The target is a cyclic nucleotide-binding domain-containing protein from a Candidatus Woesearchaeota archaeon: MQGLFEFIFEEPSERQLRQEIHKTILFNNLTSKELRLVSQKVSVRTFTKGQHVFFEGDAGSALYLILKGSIHIVWHSEGKIIPVTKLSQGMFFGELALVEDLPRSASAVVLEDATLAFLFRHDVEKLVHYHPKVGNKLLWNLSKVLARRLRAMNDRARRP

The starting design is a 64-residue minibinder: MSDKDEIMRILAAAYTIYRIISKSGAASEEEKRFFRRIFRDAYALAKKLFGDDPEMAKLLEKKQ

Folding the sequences together gives this model.
Amino acid sequence: MQGLFEFIFEEPSERQLRQEIHKTILFNNLTSKELRLVSQKVSVRTFTKGQHVFFEGDAGSALYLILKGSIHIVWHSEGKIIPVTKLSQGMFFGELALVEDLPRSASAVVLEDATLAFLFRHDVEKLVHYHPKVGNKLLWNLSKVLARRLRAMNDRARRP
Amino acid sequence: MSDKDEIMRILAAAYTIYRIISKSGAASEEEKRFFRRIFRDAYALAKKLFGDDPEMAKLLEKKQ
Repeated sequence: MQGLFEFIFEEPSERQLRQEIHKTILFNNLTSKELRLVSQKVSVRTFTKGQHVFFEGDAGSALYLILKGSIHIVWHSEGKIIPVTKLSQGMFFGELALVEDLPRSASAVVLEDATLAFLFRHDVEKLVHYHPKVGNKLLWNLSKVLARRLRAMNDRARRP
Repeated sequence: MSDKDEIMRILAAAYTIYRIISKSGAASEEEKRFFRRIFRDAYALAKKLFGDDPEMAKLLEKKQ
């Protein structure tokens, strides 16, 4: 009895993680069962100010969600750091690495002590293969992100 | 990141999604059409903006 009851018990931090994941466009249409499946594939790690999450040129393998803190996306050019954008809690980055096989185009540097959730490409590939309903939802949501980026680029091109 | 770099990444991602979904038995025909459209839209924009760029031209030829 004791082991079975403990088997179904869920840690509060896991529920909080699912809630934060569920708020994002990438996961907002998943059911509670599907969210639990995805969150089981998610890793969480803390970082201190000044650490690199990844370097420009690294092989991209994971999407990151900012649970706490802030991240600075930067370029390194001829020994200088060129800021590109700042990301904070609730934002995500590196999502295209889930479906593209290109090196990181920028470095991600921690600005304020951060907690990041990770979803690795190989786990997404497993979801698509073994749980295609969930995998298709994730690819659909990622495609919506691509569509928004394409629209923004097209709008800029119309007004050079 | 330059607009060229961004569209190249979007194109690569859209191509990969389209390829994966085209082989999937679980995706509906409506879903397959949507993914194909995203790829085609990315392809068209890349060609419109950077079709004369040698690197982009090679990428577009591969994905044709």

The site is mostly helical. Along the target's stretch from P132 to A157, hydrophobic residues such as L139, W140, L146, L150 and M153 lie among polar ones such as N136, R149 and R156. Nearby is a patch running from V99 to S105. The binder's first helix spans both regions, while its second follows the long stretch.

Every structure and every verdict on binding here comes from computation, not measurement. Each trial edits the baseline, meaning the best design so far, and is compared with it.

## Trial 1: I7→V and A12→G

Do I7→V and A12→G make this a weaker binder? Yes, it is predicted to be weaker. Both edits trim the first helix. V7 still rests against the target's M153, as I7 does, but G12 loses alanine's faint contact with the target's V99, E100 and L102. Elsewhere, the binder's R9 loses its hydrogen bond to the backbone of target P103, and its A26 leaves target P132.

Glycine tends to loosen helices, which could explain these wider losses, though the two edits cannot be judged separately. Neither is kept.

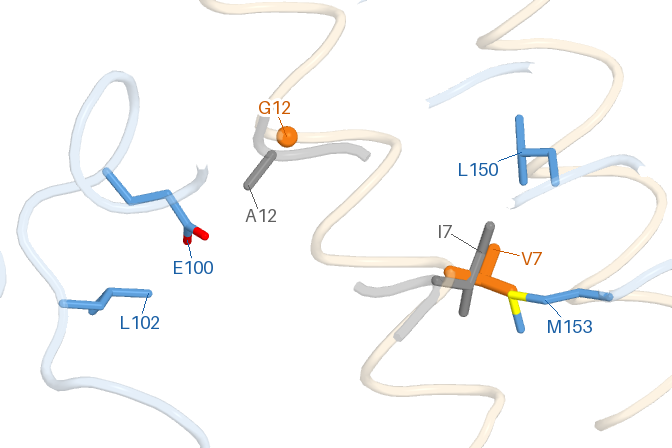
I7→V and A12→G, with old side chains in gray, new ones in orange and the target's E100, L102, L150 and M153 in blue. These views use one predicted model apiece and draw its polar contacts as dashes; the text follows the consensus of the predictions, so the two can differ.

## Trial 2: I17→E and K48→Q

Are I17→E and K48→Q predicted to strengthen or weaken binding? To weaken it greatly. In the baseline, I17 on the first helix nestles among the target's V99, L139 and L142, while K48 on the second makes no lasting contact. The variant cannot be placed reliably on the target.

Burying a charge among hydrophobic residues is costly, so I17→E is the likelier cause, although it is not tested alone. The baseline stands.

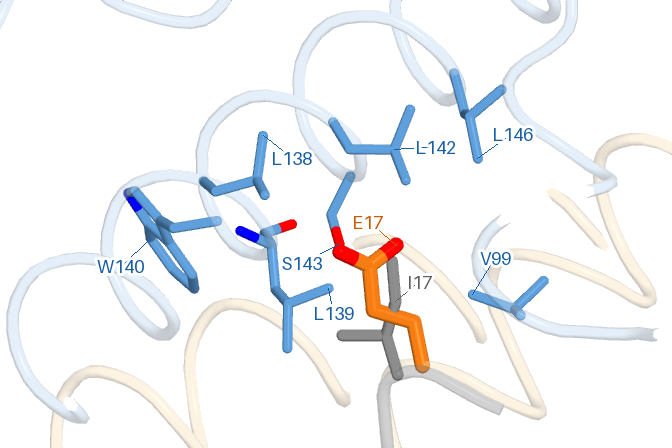
I17→E, with target residues including V99, L139, L142 and L146.

## Trial 3: A12→R and L49→V

Is A12→R with L49→V a gain or a loss for binding? A predicted loss. Where A12 grazes the target's V99, E100 and L102, arginine only brushes E100, forming no salt bridge despite the opposite charges. On the second helix, L49 reaches the target's A157, but the shorter valine does not. The binder's F34 also slips off target S143.

The pair seems to give up packing for nothing in return, and both edits are dropped.

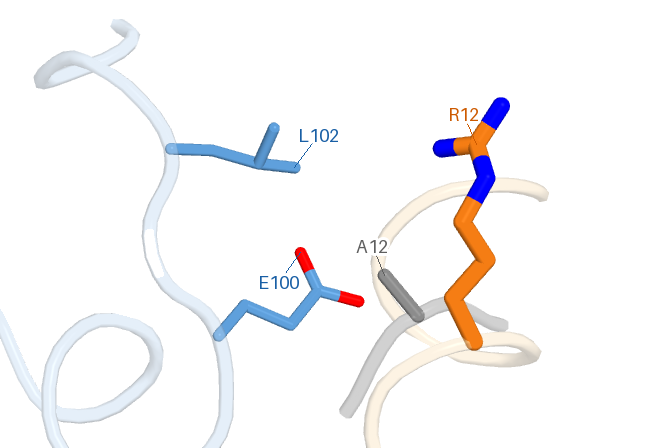
A12→R beside the target's E100 and L102.

## Trial 4: I17→T

If I17→T is made, does binding suffer? Yes, predicted binding suffers. Isoleucine's fit against the target's V99, L139 and L142 gives way to an uncertain binding arrangement, so there are no new contacts to read.

Threonine branches like isoleucine, but it is shorter and carries a hydroxyl, which probably suits this greasy patch poorly. The baseline keeps I17.

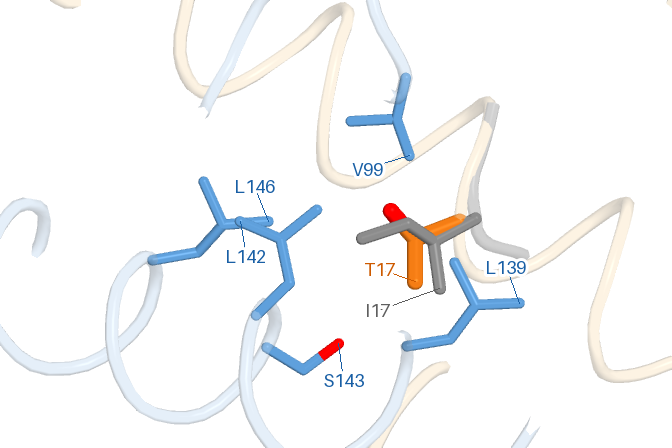
I17→T among the target's V99, L139, L142, S143 and L146.

## Trial 5: R9→F

Does R9→F weaken the binder's hold? Yes, the modelled hold is weaker. From the first helix, R9 lies against the target's E100, L102 and S105, forms a salt bridge with E100 and hydrogen-bonds to the backbone of P103. Phenylalanine keeps contact with target L102 and picks up L96, but can make neither polar bond.

The new hydrophobic contact apparently does not repay that loss, so R9 stays.

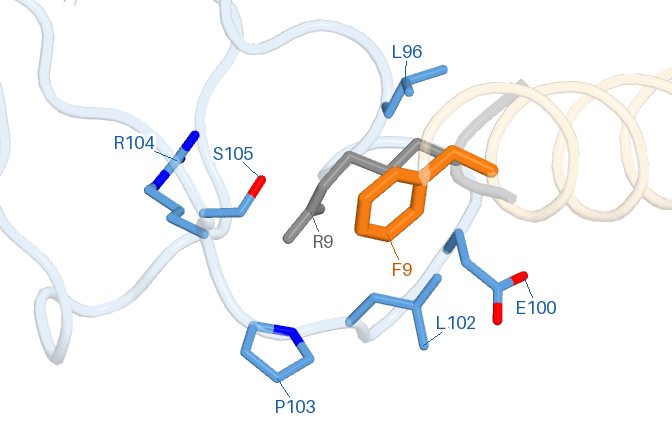
R9→F with the target's L96, E100 and L102 through S105.

## Trial 6: I17→Q

Is I17→Q expected to strengthen or weaken binding? To weaken it, by a wide margin. No dependable placement emerges for the variant, and the edit is discarded.

Glutamine is neutral and has plenty of reach, but its amide needs hydrogen-bond partners that isoleucine's neighbors, the target's V99, L139 and L142 side chains, cannot offer. Taken with the earlier trials, this suggests that polarity is unwelcome here even without a charge.

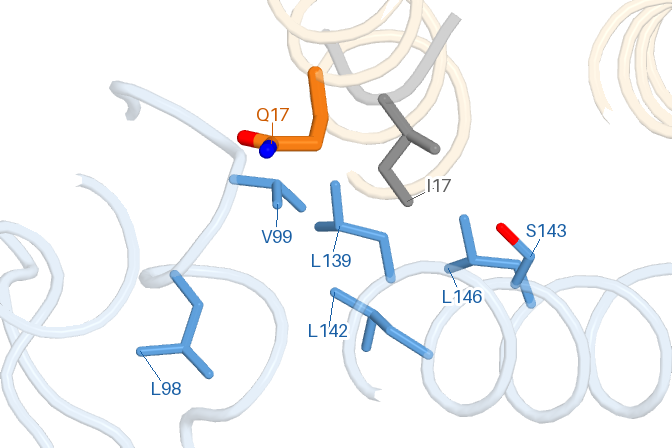
I17→Q, overlaid on the earlier design's pose, with target residues including V99, L139 and L142.

## Trial 7: S2→E and L45→F

Do S2→E and L45→F add up to a gain or a loss? A loss in computed binding. At the start of the first helix, E2 settles against the target's W75, which serine only skims. On the second helix, F45 keeps leucine's contacts with the target's M153 and N154 and adds L150 and A157.

However, the binder's A42 loses target L150, and its L49 loses target A157. The bulky ring may simply displace its neighbors, though the glutamate could also contribute. Neither edit is carried forward.

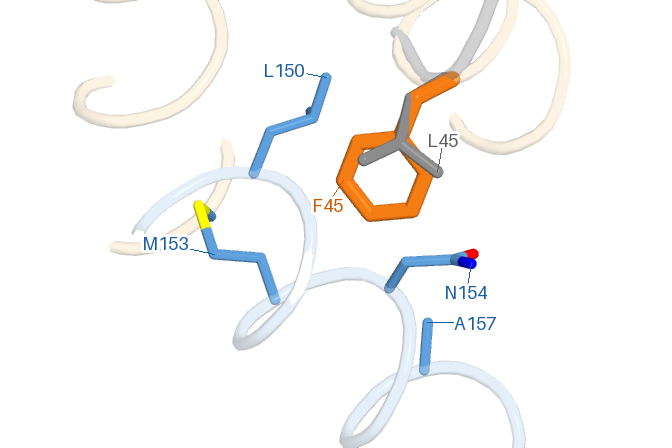
L45→F against the target's L150, M153, N154 and A157.

## Trial 8: I21→V

Would binding suffer with I21→V? No, it is predicted to improve. Late in the first helix, I21 presses on the target's L139, whereas valine sits only lightly against L139 and N136. Meanwhile, the backbone of A26, in the binder's loop, gains a hydrogen bond to target N136.

A smaller side chain may let that loop settle more closely. I21→V joins the baseline.

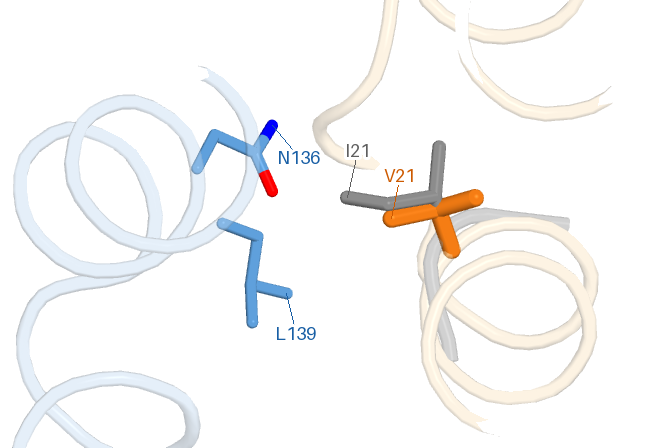
I21→V near the target's N136 and L139.

## Trial 9: E6→Q and I17→V

Do E6→Q and I17→V make a weaker binder? Yes, a far weaker one in the prediction. On the first helix, Q6 retains contact with the target's M153 but lacks the salt bridge that E6 makes to R149 in this baseline. V17 reaches the target's V99 and L139 but no longer L142.

The binder's I10 also loses target L146, and the A26 hydrogen bond disappears. Gains elsewhere, including a hydrogen bond from binder E31 to target N136, evidently fall short. Lost charge, lost reach or both could be responsible, and the baseline is unchanged.

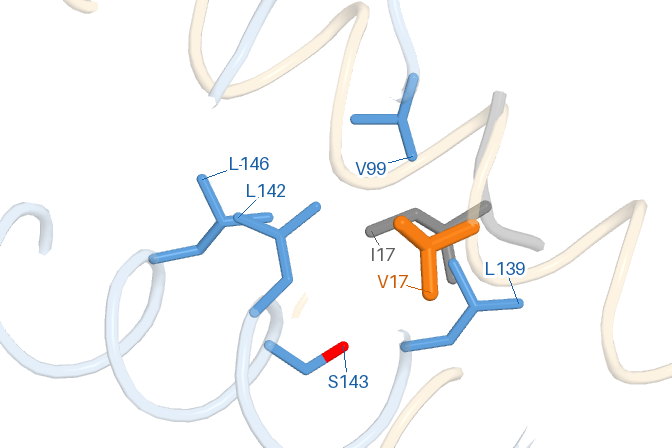
I17→V with the target's V99, L139, L142, S143 and L146.

## Trial 10: L45→M

Is L45→M predicted to tighten or loosen binding? To loosen it considerably. In this baseline, L45 only grazes the target's L150, M153 and N154, and methionine meets the same residues more fully.

The contacts do not explain this result. The edit is set aside.

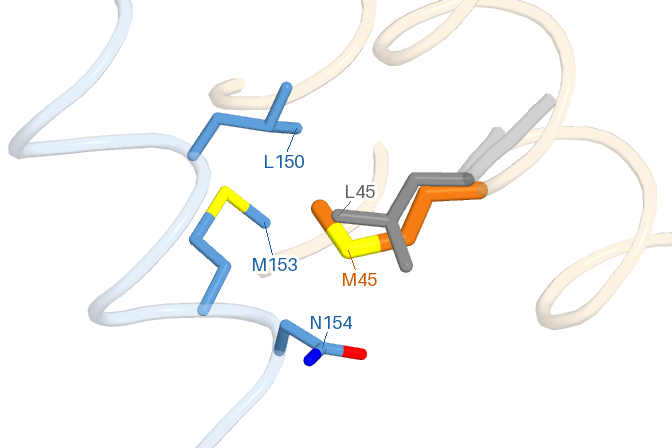
L45→M facing the target's L150, M153 and N154.

## Trial 11: I38→M

Should we count I38→M as a gain or a loss? A large predicted loss. I38 sits midway along the second helix, against the target's L146 and A147. With methionine there, the binder's position on the target becomes unclear.

Both side chains are hydrophobic, so shape is the likely issue: the longer one may not fit where the helices meet. The baseline retains I38.

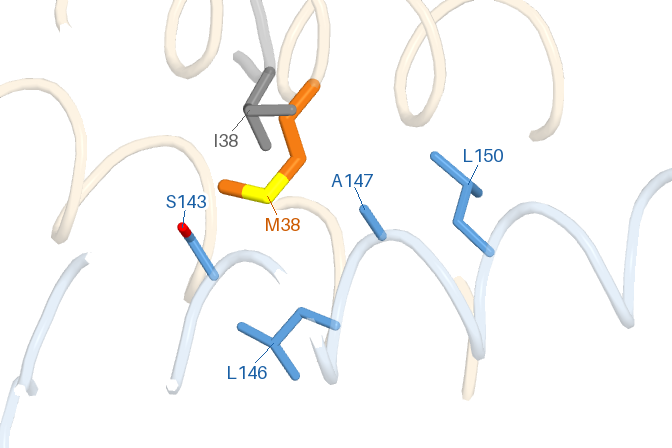
I38→M beside the target's S143, L146, A147 and L150.

## Trial 12: S2→T

If S2→T is made, would binding suffer? No, predicted binding holds about steady. Neither serine nor threonine has a consistent target contact here, which may be why an extra methyl group matters so little.

The hydrogen bond from binder A26 to target N136 vanishes without evident cost, a reason not to credit it alone for the gain in trial 8. The baseline keeps S2.

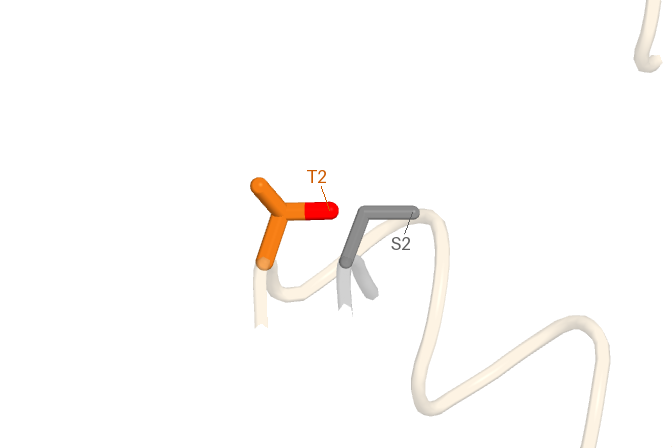
S2→T, with no target residue close enough to draw.

## Trial 13: A13→Q

Does A13→Q weaken binding? Yes, computed binding is much weaker. A13 points its small methyl group from the first helix toward the target's L146. The glutamine variant has no trustworthy modelled arrangement on the target.

There is probably too little room for a long polar side chain, so alanine stays.

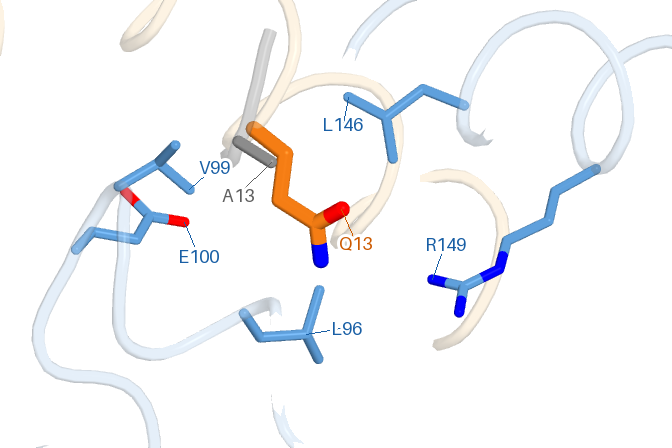
A13→Q among the target's L96, V99, E100, L146 and R149.

## Trial 14: F34→L

Is F34→L expected to strengthen or weaken the interaction? To weaken it sharply. On the second helix, F34 lies against the target's W140 and S143, while leucine holds only W140. The binder's I38 gains target S143 and its L45 gains L150, but across on the first helix, I10 loses target L146 and L150.

The broad aromatic ring may help seat both helices in a way that leucine cannot. F34 remains.

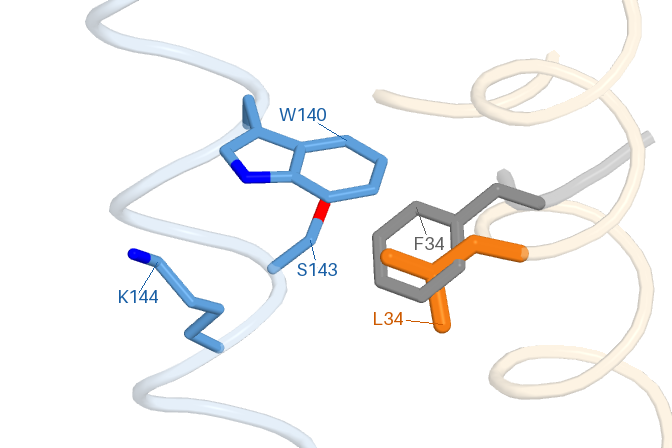
F34→L with the target's W140, S143 and K144.

## Trial 15: E30→Y

Is E30→Y a gain or a loss for binding? A predicted gain. Early in the second helix, E30 has no stable contact with the target. Tyrosine reaches the target's W140, with no other contact changes apparent.

An aromatic ring is a natural partner for tryptophan's large, flat surface, and it probably extends the interface from a previously idle position. E30→Y joins I21→V in the baseline.

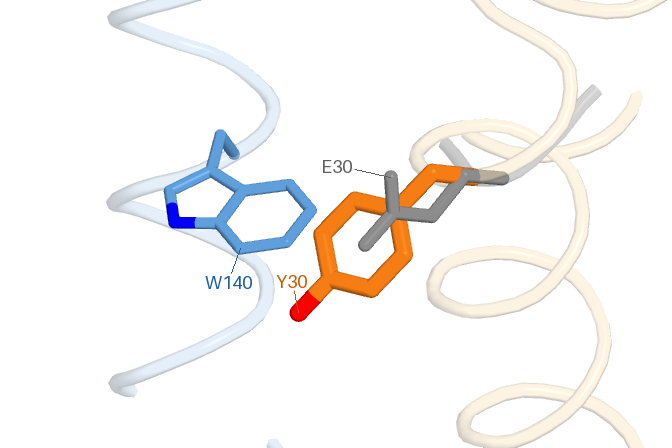
E30→Y next to the target's W140.

## Trial 16: I38→V and L45→M

Would binding suffer with I38→V and L45→M together? No, it is predicted to improve. In this baseline I38 rests on the target's A147, whereas valine lightly touches S143, L146, A147 and L150. M45 keeps leucine's contacts with the target's L150, M153 and N154, and the binder's L49 loses target A157.

L45→M alone fares far worse in trial 10, so context matters. A smaller residue at 38 may let the second helix accommodate methionine, but Y30 is now present too, and I38→V is never tried alone. Neither edit can take the credit, and both are kept.

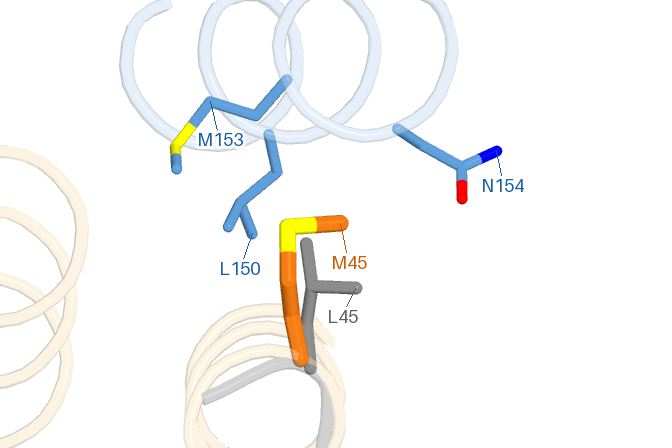
L45→M alongside the target's L150, M153 and N154.

## The resulting design

The best design overall carries I21→V, E30→Y, I38→V and L45→M. It is predicted to bind far better than the start, and its interface is modelled with confidence.

Its sequence is: MSDKDEIMRILAAAYTIYRIVSKSGAASEYEKRFFRRVFRDAYAMAKKLFGDDPEMAKLLEKKQ

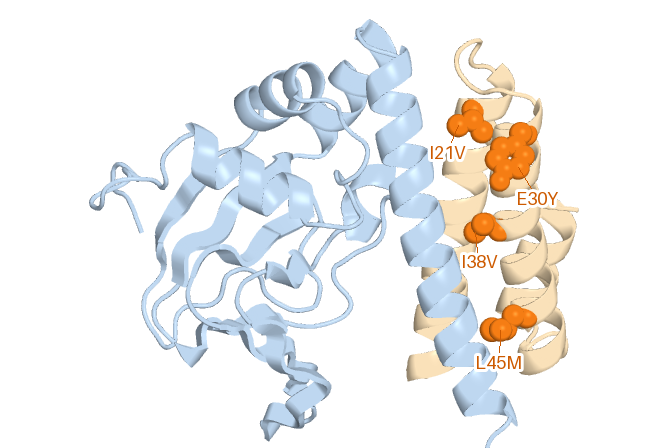
The whole final complex, with the target in pale blue, the binder in pale orange and side chains that differ from the start as orange spheres.

## What this target wants

The predictions favor a closely fitted hydrophobic core. On the binder's first helix, that means I17 against the target's V99, L139 and L142, a small A13 against L146, and I10 against L146, R149 and L150. Charged binder residues flank this core: R9 pairs with the target's E100 and bonds to the P103 backbone, D3 pairs with target R156, and E6 with target R149 and R156.

On the second helix, they favor aromatic side chains around the target's W140, supplied by the binder's Y30, F34 and F35. Compact valine suits binder position 21 on the first helix, and also position 38 when accompanied by M45, which covers the target's L150, M153 and N154.

The predictions argue against polar residues at binder position 17, long side chains such as glutamine at 13 or methionine at 38, and giving up the arginine at 9 or the ring at 34. They also caution against adding bulk just to touch more of the target: at position 45, fuller contact alone does not bring better predicted binding.